Mutations in a minibinder directed at a SnoaL-like domain protein

The target is a SnoaL-like domain protein from Stappiaceae, and the sequence used may represent one domain of it. The binder is a 72-residue minibinder.

Target sequence: MSTKYSKNLQTWLDMLEEGKDLSKLSAQIAQDCVFYSPVLHTPQKGQQLTTMYLYGASQVLGVNKSFKYIRILDCEENAVLEFETEIDGIIVNGIDMIHWNEEGLIDDFKVMLRPLKAMTIVQTKMAELLETIKTPAKISG

Starting binder sequence: SLWAGLSVEQAEEVLRYLMGALKQLREQGVEFSDEEIERMAREYAEHMQKQGVSYEVAKQKFLREWEEVKAQ

Here is the predicted structure of the unmutated complex.
């Protein structure tokens, strides 16, 4: 709030402060957005898929109400937001890497995590939450 | 559970986004068995019942929306 950020980044941060609102989340996401999970190999393509994964991630990462951004790099169309949270005694440290298109909509959202224990617990919790959402088939070369 | 802690309004909103996500997955080659869909429908209906909505009405709404996804 006291730090001036780009318009798009500020919109993202304001939405998070207001809590769960899928319509506000979805309204920021481009129809052709690609979501890159920290644990799934295959990117998730589409506005609705991205919305559902971000919704699920917010439930998992916010379970103990300890989620916070601890470092923000704001570069206009790109931002890297380092976060920290706690799940079952494991400190989860990661980044949200976001790109906005010319219309100010998110079209690329990547999540990366450390350490391995954090990736493991997030993978488990996300699978339990979204077990019915499958990854598209992929042909290995 | 995907539905845990949601009001009726919130759950109906999540249902809309879930159906859109399932449609996008089908377009990308993912198939869903009748058993998987039935389980999802029961979980939704059980949650809605706890919120005061008829179990059968909620379950049939889920299944009807799924049929619309398949028809697309």
């Amino acid at each position: 709030m006291s730090t001036k950020y780009s318009k798009n980044l500020q919109t993202w941060l304001d939405m998070l402060e207001e809590g769960k609102d899928l319509s506000k989340l979805s309204a920021q996401i481009a129809q052709d957005c690609v979501f890159y999970s920290p644990v799934l190999h295959t990117p998730q393509k589409g506005q609705q898929l991205t919305t559902m994964y971000l919704y699920g991630a917010s439930q998992v990462l916010g379970v103990n109400k300890s989620f916070k951004y601890i470092r923000i790099l704001d570069c206009e169309e790109n931002a890297v937001l380092e976060f920290e949270t706690e799940i079952d005694g494991i400190i989860v440290n990661g980044i949200d890497m976001i790109h906005w298109n010319e219309e100010g909509l998110i079209d690329d959202f990547k999540v990366m995590l450390r350490p391995l224990k954090a990736m493991t617990i997030v993978q488990t919790k996300m699978a339990e939450l979204l077990e019915t959402i499958k990854t598209p088939a992929k042909i290995s070369g | 559970s995907l539905w845990a802690g949601l009001s009726v309004e919130q759950a109906e909103e999540v249902l809309r986004y879930l159906m859109g996500a399932l449609k996008q997955l089908r377009e990308q080659g993912v198939e869903f068995s009748d058993e998987e869909i039935e389980r999802m429908a029961r979980e939704y209906a059980e949650h809605m019942q706890k919120q005061g909505v008829s179990y059968e009405v909620a379950k049939q709404k889920f299944l009807r929306e799924w049929e619309e996804v398949k028809a697309q």

The site comprises a largely hydrophobic helical surface (target L22, L49, T51, M52 and Y55), a loop leading into a helix (target Q44 to Q48), and a stretch near the C terminus (target L129 to P136). The starting binder lays its first helix across the first two regions, while its second helix and the connecting loop meet the third. All structures and effects described here come from computational prediction rather than measurement, and real binding may differ. Each round mutates the working design, meaning the best binder obtained up to that point.

Round 1. Relative to the working design, A21L/Q24N makes the predicted interaction with the target much weaker. Both positions lie in the binder's first helix, where A21 rests against target L49 and M52, and Q24 hydrogen-bonds to the target's Q48 side chain and the backbone of Q48 and L49. The variant cannot be placed reliably on the target. Leucine may crowd a space suited to alanine, and asparagine, one methylene shorter than glutamine, may fall short of the backbone. Neither mutation is kept.

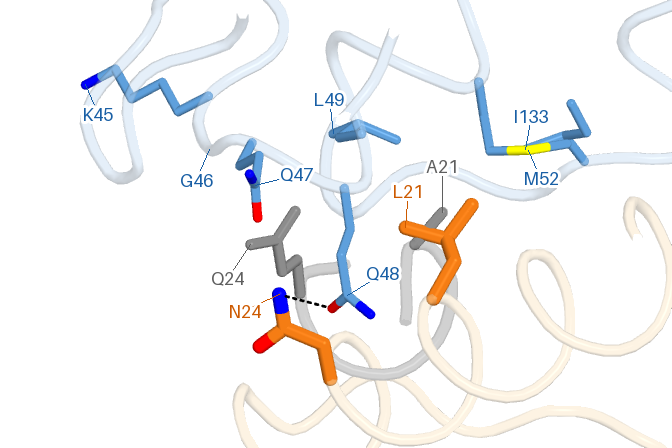
A21L/Q24N near target G46, Q48, L49 and M52, with old side chains in gray, new ones in orange and target residues in blue. Dashes in these pictures mark polar contacts in a single prediction; the text follows the consensus of the predictions, so the two can differ.

Round 2. The predicted effect of L2E/A21L is strongly unfavorable for binding. Binder L2, in the N-terminal loop, lies against target M52 and Y55, and glutamate would bring a charge to this nonpolar patch. No dependable binding arrangement emerges, and the pair is discarded. The recurrence of A21L casts suspicion on it, although both of its partner mutations could be harmful themselves.

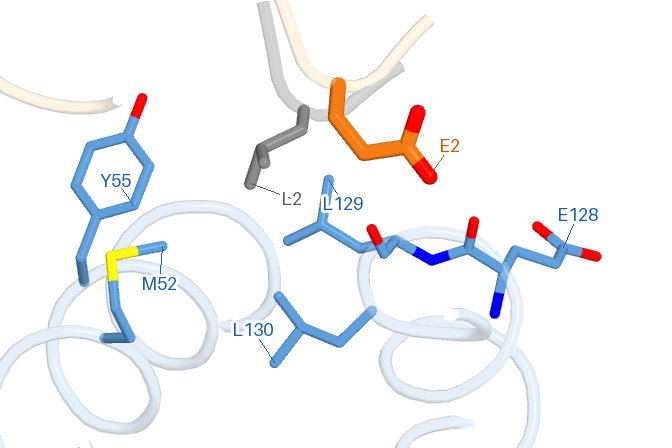
L2E near target M52 and Y55, with the variant superimposed on the earlier design's pose.

Round 3. With G20Q/L25K in place, the binder is predicted to outbind the working design. In its first helix, G20 only grazes target Q48, whereas Q20 settles against it. Binder K25 keeps the contact that leucine makes with target L49, gives up target I133 and adds a hydrogen bond to target Q44. Lysine plausibly suits this boundary because its hydrocarbon stem can cover a leucine while its amine reaches a polar partner. Elsewhere, the backbone of binder A4 bonds to target Q59, and binder Y17 leaves target M52. Both mutations are carried forward, their separate contributions unresolved.

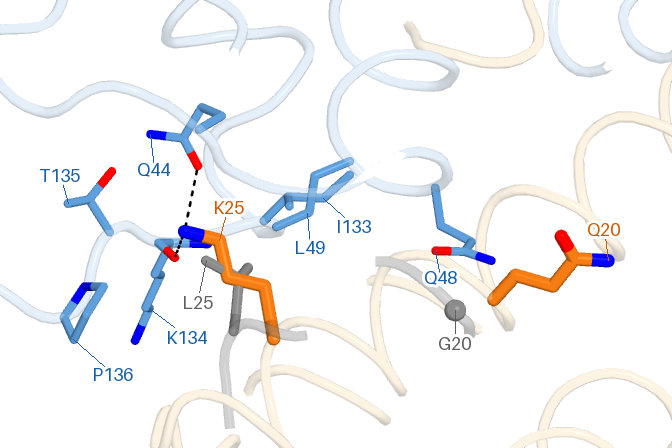
G20Q/L25K near target Q44, Q48, L49 and I133.

Round 4. Y17W/Q28Y is expected to weaken the interaction greatly. Binder Y17 sits mid-helix against target L22, S26 and T51, and binder Q28, toward the end of that helix, hydrogen-bonds to the backbone of target K45. The variant's position on the target is uncertain. The indole may be too bulky for the tyrosine's space, and a rigid ring at position 28 may not reproduce the amide's bond. The working design is unchanged.

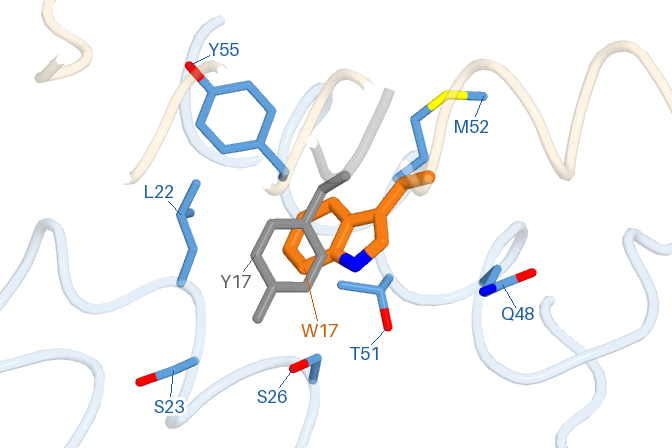
Y17W near target L22, S26 and T51.

Round 5. Compared with the working design, L2D/Y17W gives a far weaker predicted interaction. Binder L2 contacts target M52 and Y55 and also bonds to Y55 through its backbone. Aspartate offers this patch little nonpolar surface, and tryptophan again enlarges position 17. With no reliable placement of the variant, either explanation remains possible, and neither mutation is retained.

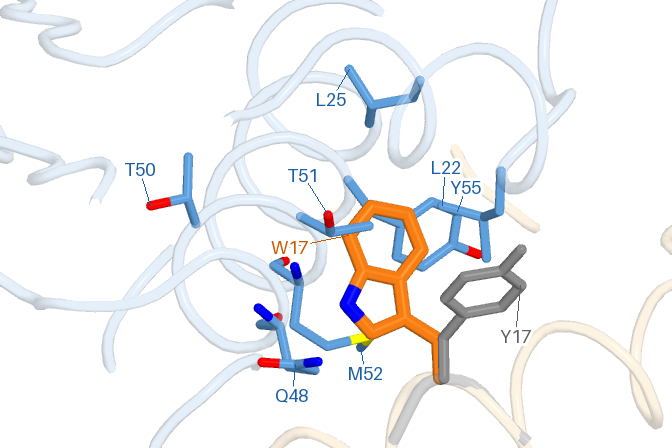
Y17W near target L22, T51, M52 and Y55, with the variant overlaid on the earlier design's pose.

Round 6. For Q24N/F32L, the computed effect on binding is highly unfavorable. Binder F32, in the loop between the helices, only brushes target K134, whereas binder Q24 is closely engaged with target G46, Q48 and L49. The variant yields no trustworthy complex and is dropped. Shortening residue 24 is the more obvious explanation, but F32L could also disturb the binder's own packing.

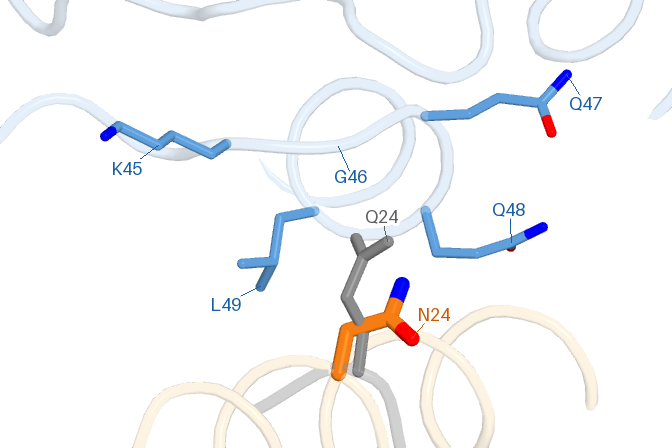
Q24N beside the target segment from K45 to L49.

Round 7. Carrying G5A/Q24L, the binder is predicted to fall far behind the working design. Binder G5, in the N-terminal loop, has no consistent partner, and A5 merely skims target K20. Binder L24 still touches target Q48 but loses the hydrogen bonds made by glutamine. The bond from binder Q28 to target K45 and the close contact of binder E36 with target K134 also disappear. A nonpolar side chain at position 24 probably leaves the target's backbone groups unsatisfied. The pair is not kept.

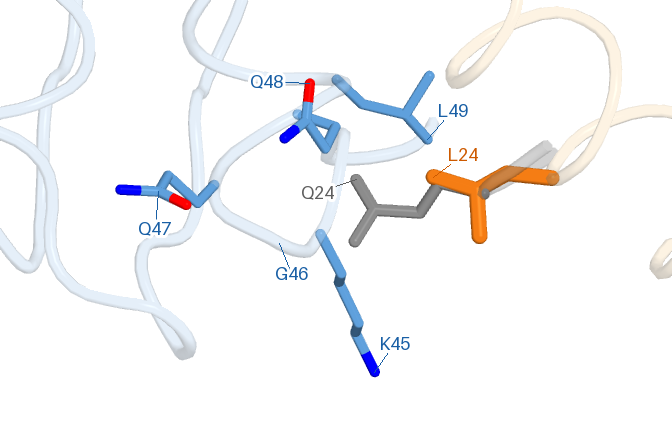
Q24L with target G46, Q47, Q48 and L49.

Round 8. Y17M/V30W substantially weakens the modelled interaction. Binder M17 retains target L22 and T51, loses S26 and adds M52 and Y55. In the binder's connecting loop, W30 exchanges the valine's contact with target P136 for I133, K134 and T135. The binder's N terminus also gains contacts with target Y55 and Q59. However, binder Q24 loses target G46 and its hydrogen bonds to Q48. The added hydrophobic contact may shift the helix at the expense of these polar interactions. Both mutations are discarded.

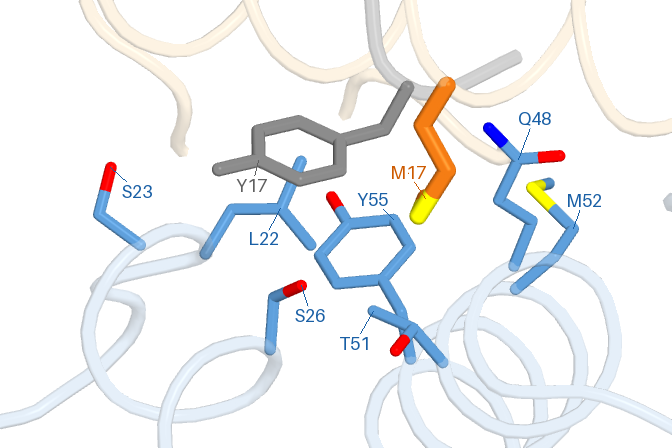
Y17M among target L22, S26, T51, M52 and Y55.

Round 9. Against the working design, Q28N/E36K makes the predicted interaction weaker. Binder N28 no longer reaches the backbone of target K45. In the binder's second helix, the charge reversal at position 36 removes a salt bridge to target K134, and the lysine lies against target T132 instead. Binder Q24 again loses target G46 and its bonds to Q48. New contacts from the binder's N-terminal region to target S23, Y55 and Q59 apparently do not compensate, and the working design stands.

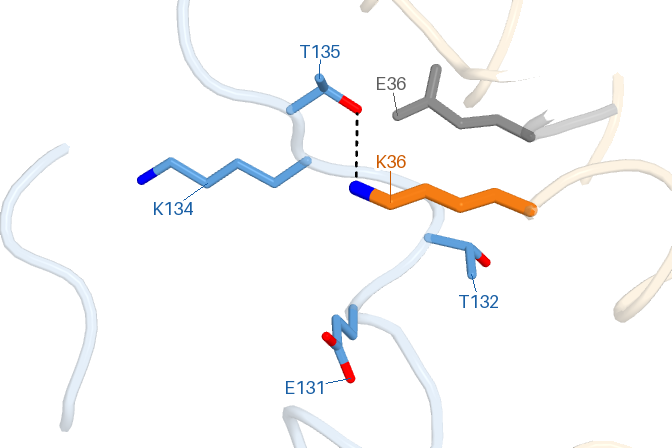
E36K near target T132 and K134.

Round 10. The expected effect of E13R/E36I on binding is severely unfavorable. Binder E13, early in the first helix, contacts target L22 but lies near the similarly charged target D21, so arginine might seem a better match. Yet R13 makes only glancing contact with target L22 and S23. Binder I36 forfeits the salt bridge to target K134 and scarcely reaches T132, while binder Q24 loosens its hold on target Q48. Any relief of repulsion seems outweighed by these losses, and the pair is dropped.

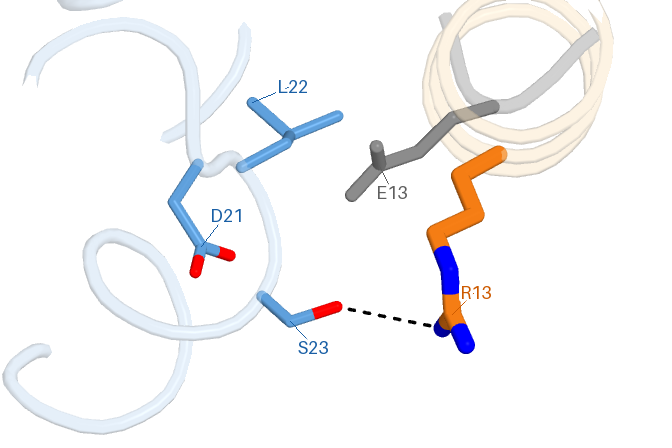
E13R near target D21, L22 and S23.

Round 11. With Y17H/Q24E, the binder is expected to bind more tightly than the working design. Binder H17 keeps target L22, gives up S26 and T51, and hydrogen-bonds to target Q48. Binder E24 no longer bonds to that side chain but engages the backbone of target Q47 as well as Q48 and L49. Glutamate preserves the reach of glutamine, and its carboxylate is well suited to accepting hydrogen bonds from successive backbone NH groups at the start of a helix.

Elsewhere, binder E13 gains a bond to target S23, binder K25 bonds to the backbone of target I133, and binder A21 shifts from target M52 toward Q48. Binder A4 loses its bond to target Q59, and binder E36 its close packing with target K134. The two mutations may be complementary, with histidine taking over the Q48 side chain, and both are carried forward.

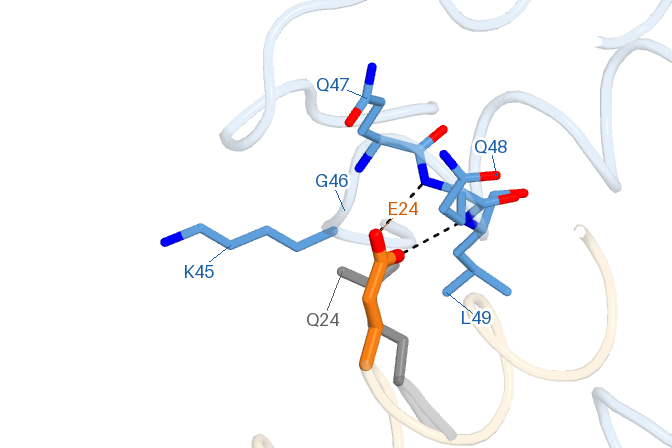
Q24E beside target G46, Q47, Q48 and L49.

Round 12. L2F/H17G is predicted to weaken the interaction sharply. Glycine removes the binder side chain that links target L22 and Q48, and it may also destabilize the helix. Phenylalanine keeps binder position 2 hydrophobic but could fit target M52 and Y55 less well than leucine. The variant has no well-defined position on the target, and neither mutation is adopted.

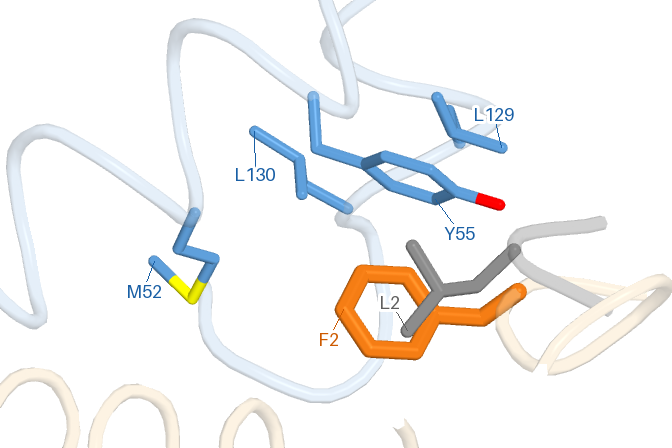
L2F near target M52 and Y55.

Round 13. Relative to the working design, Q20G/E27Q strengthens the predicted interaction. Restoring glycine at binder position 20 reduces the contact with target Q48 to a light touch. Binder position 27, in the same helix, has no persistent target partner before or after losing its charge. The contacts do not explain the gain, although they suggest that glutamine at position 20 is dispensable. Both mutations are retained.

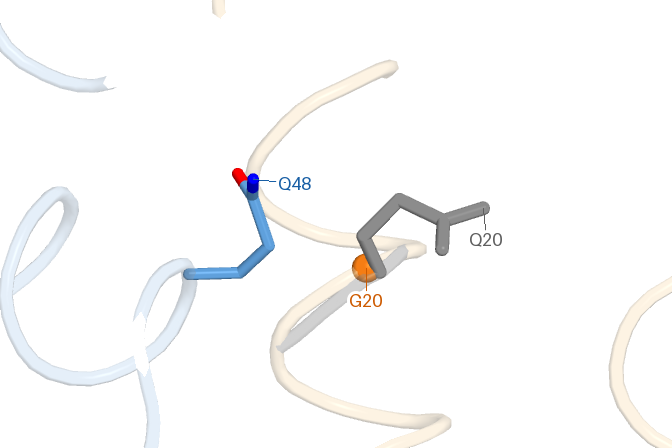
Q20G next to target Q48.

Round 14. The modelled effect of A4R/A21P is very unfavorable for binding. Binder A4 is at the margin of the interface near target Q59, whereas binder A21 sits directly against target Q48 and L49. Proline lacks a backbone NH and probably distorts the helix between binder H17 and E24, though an effect of the arginine cannot be excluded. No credible complex is obtained, and the pair is rejected.

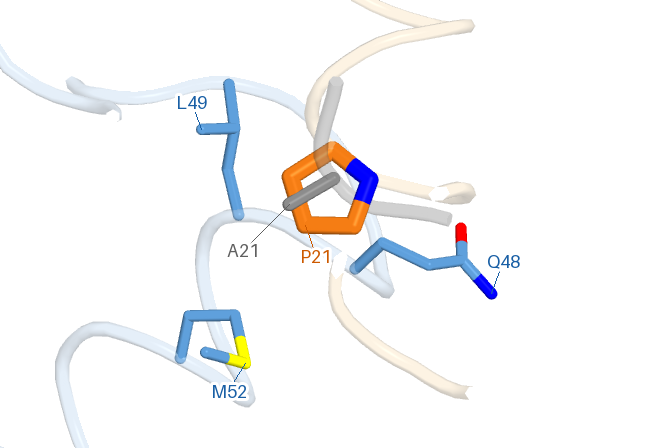
A21P near target Q48, L49 and M52.

Round 15. Bearing G20S/E24Y, the binder is predicted to underperform the working design by a wide margin, and its placement becomes unreliable. Serine is a modest addition beside target Q48, where the larger glutamine is accommodated in earlier rounds. The likelier cause is tyrosine, whose ring cannot mimic a carboxylate against the backbone of target Q47 to L49. Neither mutation is kept.

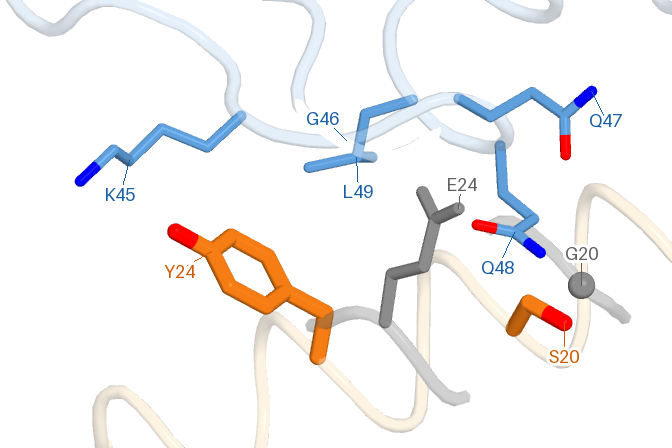
G20S/E24Y beside the target segment from K45 to L49.

Round 16. L6F/E13T is expected to weaken the interaction considerably. In the binder's N-terminal loop, F6 rests against target Y55, which L6 only grazes, but binder L2 and V14 both lose that tyrosine. Binder T13 remains only loosely near target L22 and S23, without the glutamate's hydrogen bonds to S23. Phenylalanine may displace its neighbors, and threonine is probably too short for those bonds. The pair is discarded.

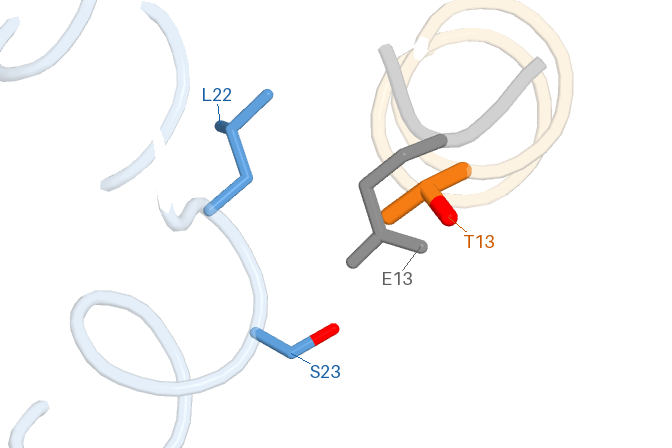
E13T near target L22 and S23.

The best design overall is that of round 13, which differs from the start by Y17H/Q24E/L25K/E27Q. It is predicted to bind far better than the starting binder, and its interface is modelled with confidence.

Final binder sequence: SLWAGLSVEQAEEVLRHLMGALKEKRQQGVEFSDEEIERMAREYAEHMQKQGVSYEVAKQKFLREWEEVKAQ

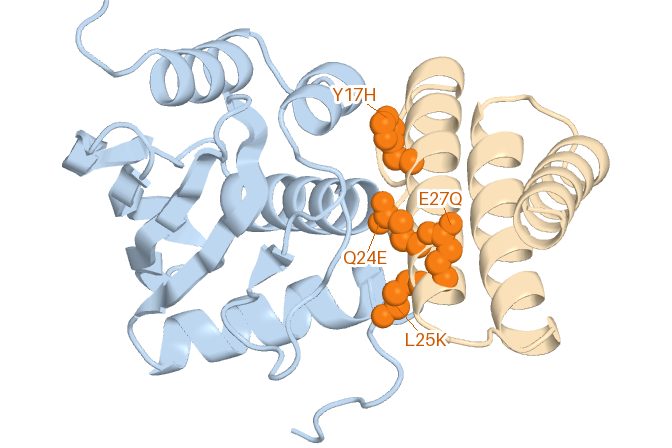
The final complex, with the target in pale blue, the binder in pale orange and side chains that differ from the start as orange spheres.

The predictions favor a binder whose first helix carries most of the interface, although the paired mutations make each individual preference an inference. Binder position 24 appears central, calling for glutamate, or otherwise glutamine, to bond to the target backbone around Q47 to L49. Histidine at binder position 17 links target L22 and Q48, and a small alanine at 21 fits against target Q48 and L49. Lysine at 25 covers target L49, glutamine at 28 reaches the backbone of target K45, and glutamate at 13 bonds to target S23 despite the nearby D21. Aliphatic binder residues L2, V14 and L18 cover the patch formed by target L22, M52 and Y55, while binder M40 meets target T132.

The predictions disfavor shorter, nonpolar or aromatic residues at binder position 24, leucine or proline at 21, and tryptophan, methionine or glycine at 17. Variants that replace binder L2, E13, Q28 or E36 also fare worse, and added hydrophobic contact does not appear to repay the loss of hydrogen bonds around target Q48.